Mutations in a minibinder against a type III pantothenate kinase

The target is a type III pantothenate kinase from an unclassified Spiroplasma, possibly a single domain of it.

Target sequence: MKLLVDIGNSLIHLGVYQENQKVFYEQLSSNINVDKLLSCMEEFLEPFLLKIQRCIVSGVKPQFNSVIELLVEKYCWNYLLVDSVLKKILNLF

Starting binder sequence: SSSSSSSSSLSSFISEGYLQFFSELADFYDDLEEDKSASSSERRRRLRAFLSYVRSTIPRLRAALRAYEQVGDDERASEARRALRLMEALL

The predicted pose of the binder on its target:
């Protein structure tokens, strides 16, 4: 089970995917207080927190990356940045 | 190509950000990491299937970008340009 986080200019998109199928979607304002983002994500993702194995993040607001890193550490998720994955794939081909 | 199926994919892509693209990318990357025993030709087949998805998505995303620019939705246009840059970097 994978958590996808896309941090856009106005919206943060949260998706939980299993076997390439979306099983959960929610969105938040990108103007959300950083302190509130942690609690909102835990509330939205509560049914999935212990089932998620990998968290993939892409975004234009790096101040939110620290919140995602706290969740990754707390629940022991495998953390990937989209830019890192793209660079690895491009170097393979 | 089926316009109803393609339109649904593009509409979901626009309305939910780029989560579907990121899900496909993560699945491709996970397949590479989890199945180290996969043959070289199986890995290339998986790559070609993923790049075919990327190639089919780019023209529709460019059309969406033009539409956002026409209506003056600068936020959606900016997001579409970022997604295009990411997808084109793979090709």
């Amino acid at each position: 089970m994978k958590l996808l986080v896309d941090i856009g200019n106005s919206l943060i998109h949260l998706g939980v995917y299993q076997e390439n199928q979306k099983v959960f979607y929610e969105q938040l304002s990108s103007n959300i207080n950083v302190d509130k983002l942690l609690s909102c994500m835990e509330e939205f993702l509560e049914p999935f927190l212990l089932k998620i194995q990998r968290c993939i993040v892409s975004g234009v607001k790096p101040q939110f990356n620290s919140v995602i890193e706290l969740l990754v550490e707390k629940y022991c998720w495998n953390y990937l940045l989209v830019d890192s994955v793209l660079k690895k794939i491009l170097n393979l081909f | 190509s089926s316009s109803s199926s393609s339109s649904s994919s593009l509409s979901s892509f626009i309305s939910e950000g780029y989560l579907q693209f990121f899900s496909e990318l993560a699945d491709f990357y996970d397949d590479l990491e989890e199945d180290k025993s996969a043959s070289s030709s199986e890995r290339r087949r998986r790559l070609r299937a993923f790049l075919s998805y990327v190639r089919s998505t780019i023209p529709r995303l460019r059309a969406a970008l033009r539409a956002y620019e026409q209506v003056g939705d600068d936020e959606r246009a900016s997001e579409a340009r970022r997604a295009l840059r990411l997808m084109e970097a793979l090709l």

All structures are computed, and every judgment of binding comes from a prediction about the interface, not from a measurement.

The first mutant carries S15A in binder helix 1, where the serine grazes target H13 and Y25. The mutation is predicted to be damaging, and the starting design remains the current lead. No reliable pose emerges for the mutant, so the role of the lost hydroxyl is uncertain.

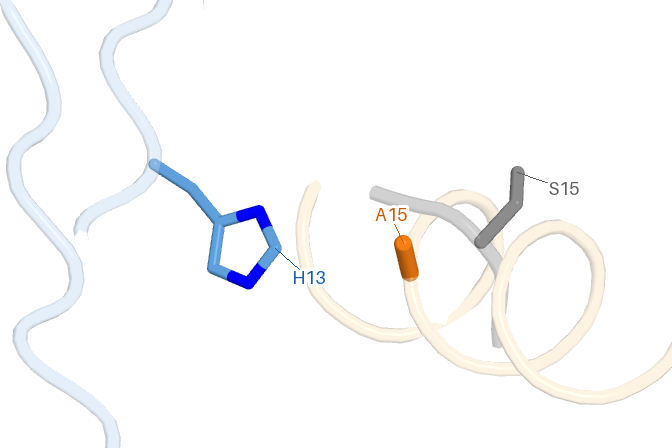
S15A, laid onto the starting pose, is shown near target H13, with the old side chain gray, the new one orange and target residues blue. In every panel, a dashed line is a polar contact in that particular model; the text counts only contacts that most of the models share.

A26Q and D27N alter neighbors in helix 1: A26 rests against target I56, and D27 forms a salt bridge with target K2. The pair is predicted to be damaging and is dropped. This mutant also cannot be placed with confidence. Glutamine may be too long and polar for the space beside I56, but its effect cannot be separated from the loss of charge at position 27.

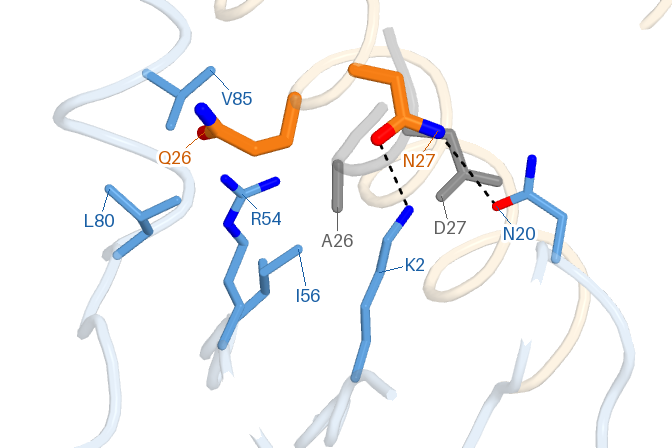
A26Q and D27N are shown with target K2, N20, R54, I56, L80 and V85.

In helix 3, L86T replaces a leucine that packs against the target's own L86. This change is predicted to be advantageous, and the mutant becomes the current lead. Threonine makes only light contact there. Binder S15 and Y18 gain packing on target Y25 and D6, respectively, while binder E75 and R82 lose hydrogen bonds to target S10 and S58. The smaller side chain may let the binder settle differently.

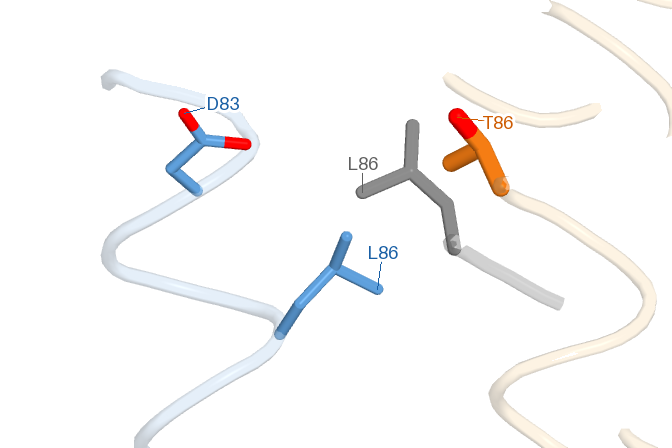
L86T is shown with target D83 and L86.

F21H changes a helix 1 phenylalanine that only brushes target L86. It is predicted to be severely damaging and is not kept. The mutant has no dependable pose. So slight a contact does not explain the result; the phenylalanine may support the binder's own fold in a way that the more polar histidine cannot.

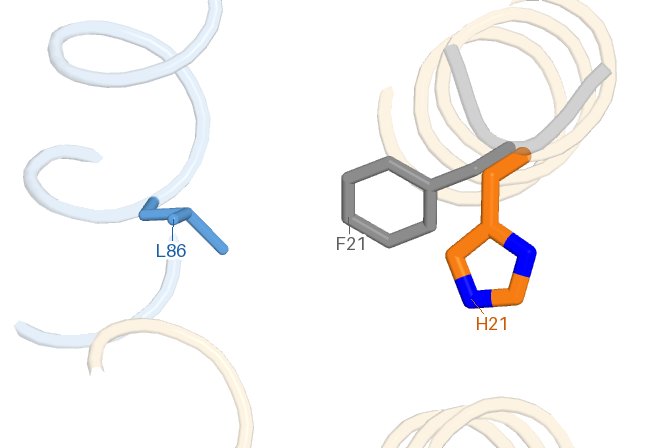
F21H is shown beside target L86.

The adjacent F22, which lies against target L4, D6, S58 and V82, is the site of F22M. Methionine is predicted to be highly advantageous and enters the current lead. It keeps the contacts with L4, S58 and V82, leaves D6, and reaches target I56 and V57. Binder Y18 gains packing and a hydrogen bond at S58, and binder E79 bonds to the backbone of target S10. A flexible hydrophobic chain probably fits this strand surface better than a rigid ring.

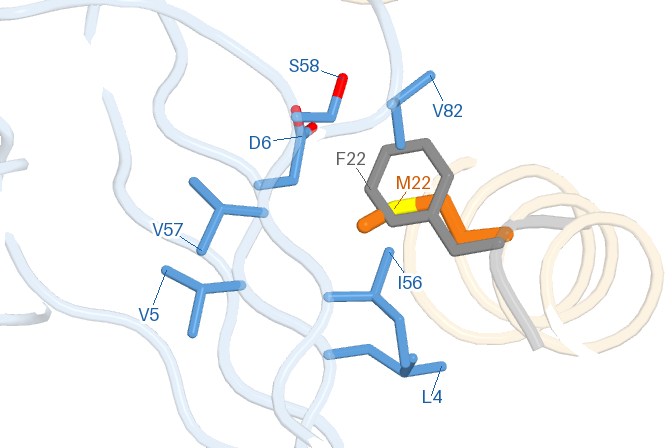
F22M is shown with target L4, V5, D6, I56, V57, S58 and V82.

L19D puts a carboxylate in helix 1 where leucine packs on target L4, Y17 and Y25. The mutation is predicted to be strongly damaging and is discarded. Aspartate still meets L4 and Y17 but loses Y25. It forms a salt bridge with target K22, while binder E16 loses its own bridge to that lysine. The exchange probably does little to repay the cost of placing a charge on a largely hydrophobic patch.

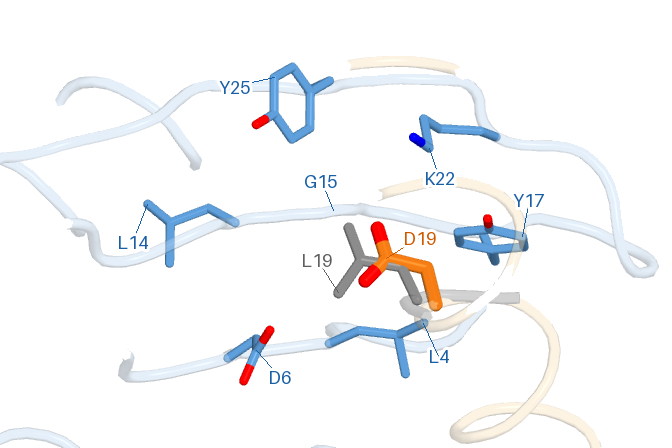
L19D is shown with target L4, D6, L14, G15, Y17, K22 and Y25.

E75K reverses the charge of a helix 3 residue that touches target S10. The reversal is predicted to be tolerated, with no clear gain, so the current lead stands. Lysine makes the same contact, which suggests that charge matters little beside this loop.

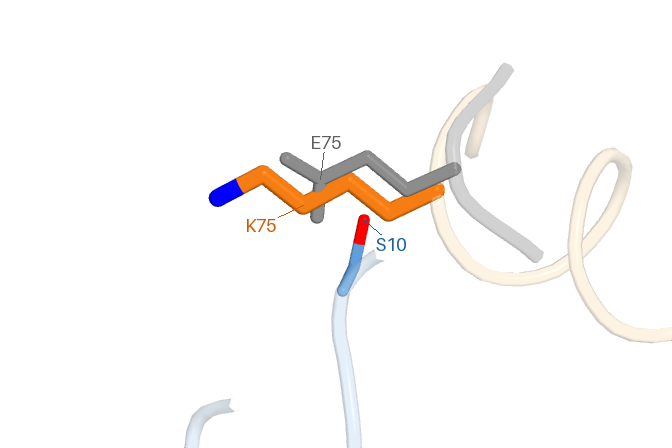
E75K is shown next to target S10.

The next mutant combines L19R and D27R in helix 1. L19 covers target L4, Y17 and Y25, while D27 pairs with target K2 and hydrogen-bonds to target N20. Together the mutations are predicted to be damaging, and neither is retained. R19 keeps the packing partners and adds a hydrogen bond to Y17, but brings positive charge close to target K22. R27 loses the salt bridge and scarcely reaches N20. Repulsion near the target's lysines is a plausible cause, though neither arginine is tested alone.

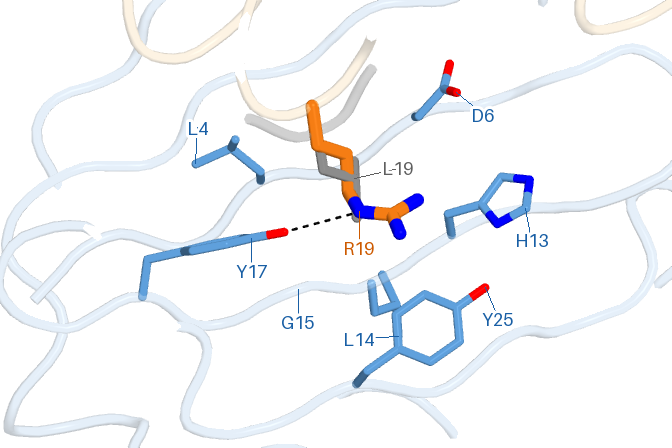
L19R is shown with target L4, D6, H13, L14, G15, Y17 and Y25.

S8R, in the binder's N-terminal loop, and S12E, in helix 1, replace serines with no persistent target contact. The combination is predicted to be advantageous, and both mutations join the current lead. Neither new side chain engages the target steadily, so direct contacts do not account for the gain. Farther away, binder L90 picks up packing on target L90. An arginine and a glutamate four residues apart could stabilize the start of the helix, but this is conjecture.

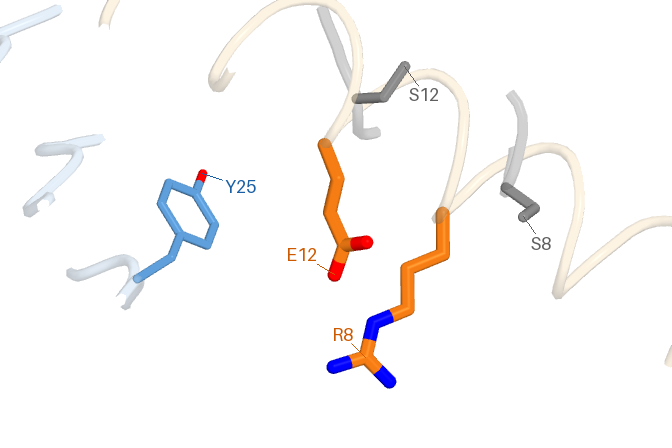
S8R and S12E are shown with target Y25.

L19F in helix 1 is paired with E79Y in helix 3. L19 sits on target L4, Y17 and Y25. E79 packs on target G8 and hydrogen-bonds to the backbone of target N9, S10 and L11, although it lies near the like-charged target D6. This mutant is predicted to be very damaging and is set aside. F19 extends its contacts to target H13, L14 and G15, whereas Y79 packs on D6 and H13 and makes none of the backbone bonds. Losing that hold on the loop is a likely cost, although the pair does not isolate it.

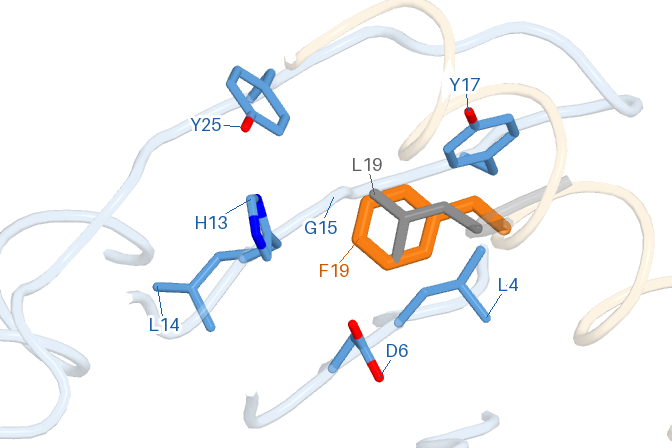
L19F is shown with target L4, D6, H13, L14, G15, Y17 and Y25.

Q20N shortens a helix 1 residue that packs on target Y17 and bonds to the backbone of target N20. It comes with T86W, at a helix 3 position in light contact with target V82 and L86. A large damaging effect is predicted, leaving the current lead in place. The asparagine loses the hydrogen bond and only skims Y17. The tryptophan packs on target L86, while binder R43 and L90 lose contact with target F93 and I89, respectively. Short reach at position 20, excess bulk at position 86, or both could be responsible.

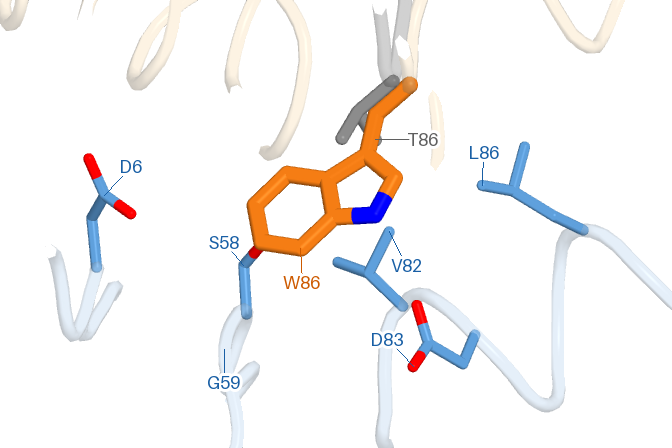
T86W is shown with target D6, S58, G59, V82, D83 and L86.

In helix 2, L47F enlarges a residue that packs against target F93. Phenylalanine is predicted to be tolerated but is not carried forward. It reaches target I89 as well as F93, while binder L90 loses its packing on target I89 and L90. The gains and losses may roughly cancel.

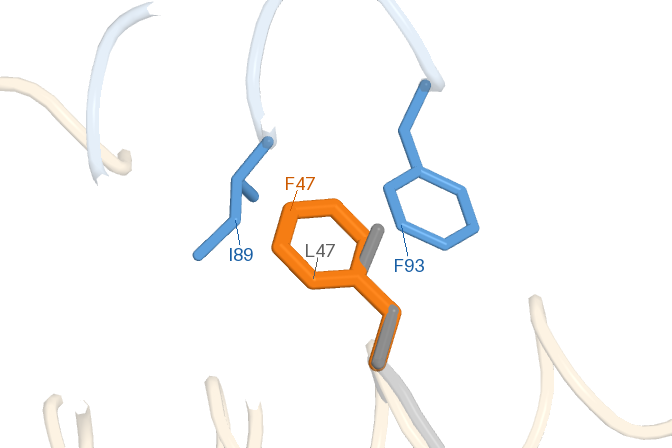
L47F is shown with target I89 and F93.

E24H and R44M change a helix 1 glutamate that grazes target N20 and a helix 2 arginine that lies on target F93. The two are predicted to be damaging in combination and are dropped. H24 packs more closely on N20, but M44 makes only faint contact with F93, and binder R43 loses that residue too. Reduced coverage of the F93 ring may contribute, although the histidine cannot be ruled out.

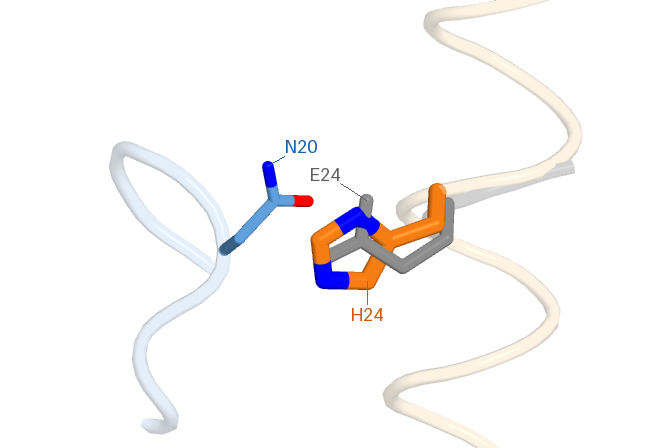
E24H is shown beside target N20.

S78I places a branched hydrophobic side chain in helix 3, where serine is in marginal contact with target N9. The prediction is that it is tolerated, and the current lead keeps its serine. The isoleucine contact is just as marginal, so the added bulk appears to find little to pack against.

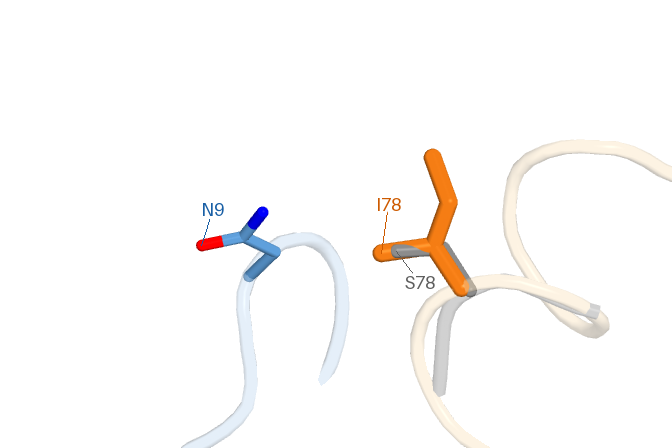
S78I is shown beside target N9.

F28I in helix 1 and R44F in helix 2 replace residues that pack on target I89 and F93, respectively. This double mutation is predicted to be damaging and is not adopted. I28 still meets I89, but F44 has no lasting target contact. Binder R43 also leaves F93, and binder Y29 loses a hydrogen bond to target K88, although binder E33 gains a salt bridge there. Both mutants that replace R44 thus loosen the packing around F93, but each carries a second change.

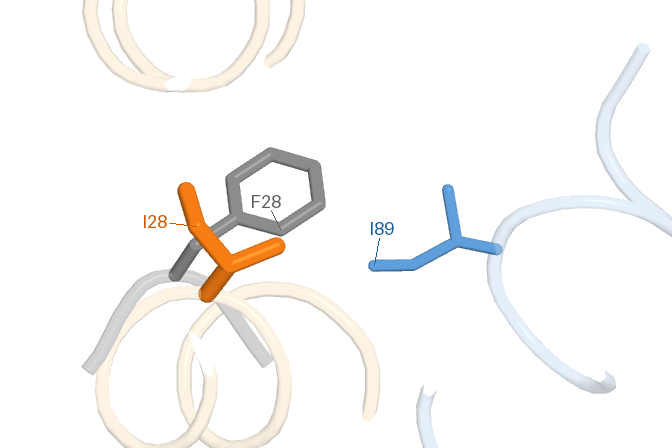
F28I is shown against target I89.

T86L restores the original leucine in helix 3, in place of the threonine that lightly touches target V82 and L86. The reversion is predicted to be damaging, so threonine stays. Leucine again packs on target L86 and binder R82 regains its hydrogen bond to target S58, while binder R44 loses target F93. The agreement with L86T suggests that a small side chain suits this position, even though it makes less contact.

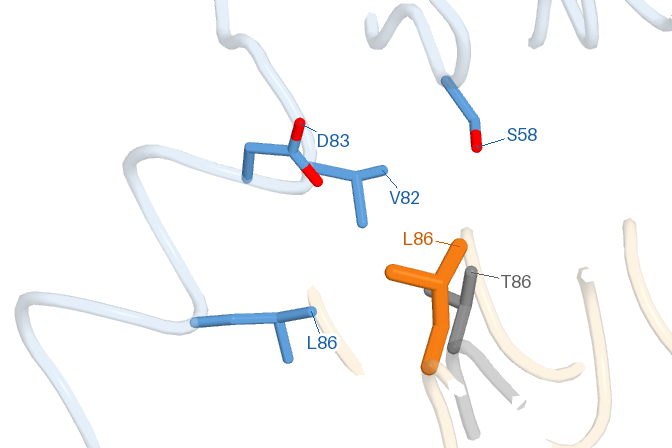
T86L is shown with target S58, V82, D83 and L86.

E24R swaps the charge of the helix 1 glutamate that brushes target N20. It is predicted to be tolerated, and the current lead is unchanged. The arginine finds no regular partner on the target, consistent with a peripheral position that contributes little.

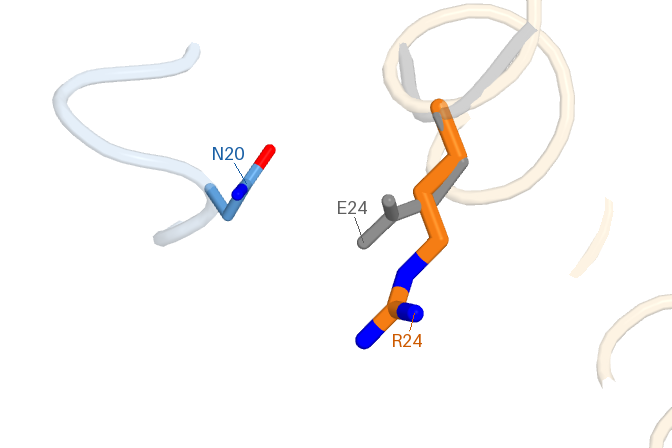
E24R is shown near target N20.

L19F is now combined with D27L, both in helix 1. The leucine at position 19 contacts target L4, Y17 and Y25, and the aspartate bonds to target K2 and N20. The pair is predicted to be advantageous and passes into the current lead. F19 keeps the leucine's partners and spreads onto target D6, H13, L14 and G15, while L27 makes no stable target contact. Binder L10 and S11 gain packing on target H13 and Y25, respectively. Broader coverage of the strands by the ring is the likely benefit, though neither mutation is isolated. The result also shows that the salt bridge to K2 is dispensable here, and points to E79Y as the probable liability in the earlier L19F mutant.

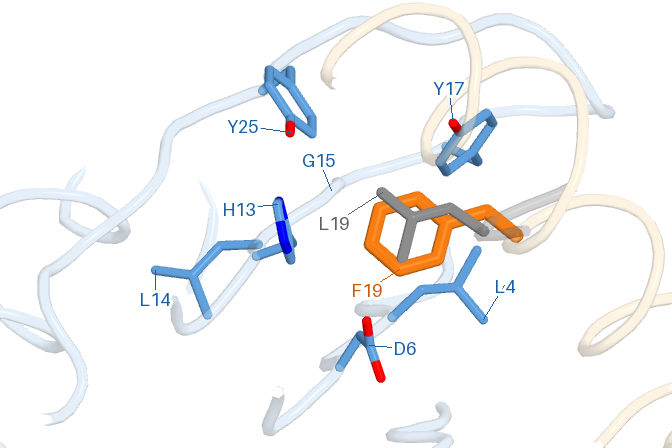
L19F, from the mutant that also carries D27L, is shown with target L4, D6, H13, L14, G15, Y17 and Y25.

L47F is tested on this new background, where the helix 2 leucine still packs on target F93. Here it is predicted to be damaging, and leucine is retained. The ring again contacts target I89 and F93, and binder L25 and F28 gain packing on that same patch. At the far end of helix 1, however, binder L10 and I14 lose target H13, and binder S11 loses target Y25. The larger residue may tilt the binder away from these contacts, which would explain why its effect depends on the background.

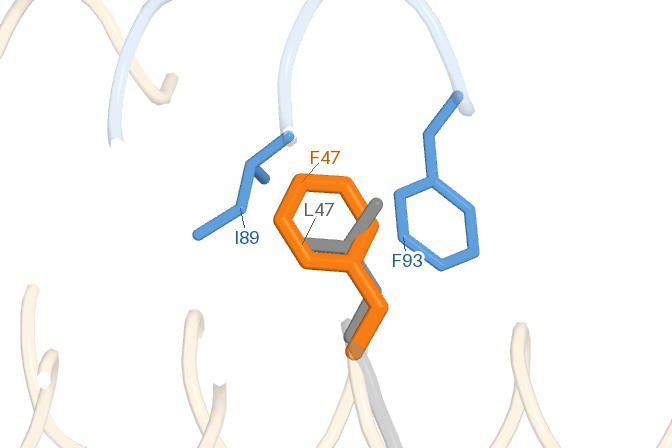
L47F, made on the design carrying F19 and L27, is shown with target I89 and F93.

The best design overall carries S8R, S12E, L19F, F22M, D27L and L86T. It is predicted to bind far better than the starting design, and its interface is modelled with confidence.

Final binder sequence: SSSSSSSRSLSEFISEGYFQFMSELALFYDDLEEDKSASSSERRRRLRAFLSYVRSTIPRLRAALRAYEQVGDDERASEARRALRTMEALL

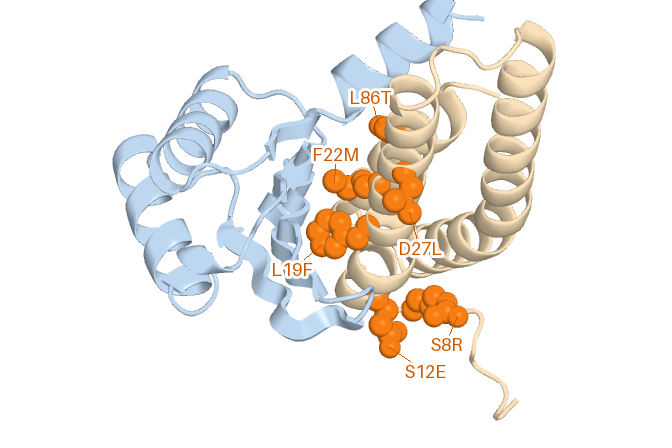
The final complex is shown with the target pale blue, the binder pale orange and the side chains that differ from the start as orange spheres.

For this target, the predictions favor hydrophobic side chains on binder helix 1, laid across the target's strands. The clearest single gain is a flexible methionine at binder position 22, against target L4, I56, V57, S58 and V82. Position 19 suits a large nonpolar residue over target L4, H13, Y17 and Y25, with phenylalanine preferred when accompanied by D27L. Binder Y18 hydrogen-bonds to target S58, and binder A26 rests on target I56. Binder L25, F28, Y29 and L90 cover the target helix from V82 to L90, while binder L32, R43, R44 and L47 surround target F93.

Around the target's D6 and its G8 to S10 loop, the favored design uses polar groups: binder E79 bonds to the loop backbone, and binder R82 forms a salt bridge with D6. Position 86 does better with a small threonine than with leucine, and positions 24, 75 and 78 tolerate the single substitutions tried. The predictions argue against charge at position 19, histidine at 21, alanine at 15 and extra bulk at 86, or at 47 in the final design. Less certainly, because the evidence comes from double mutants, they also argue against replacing Q20, A26, R44 or E79.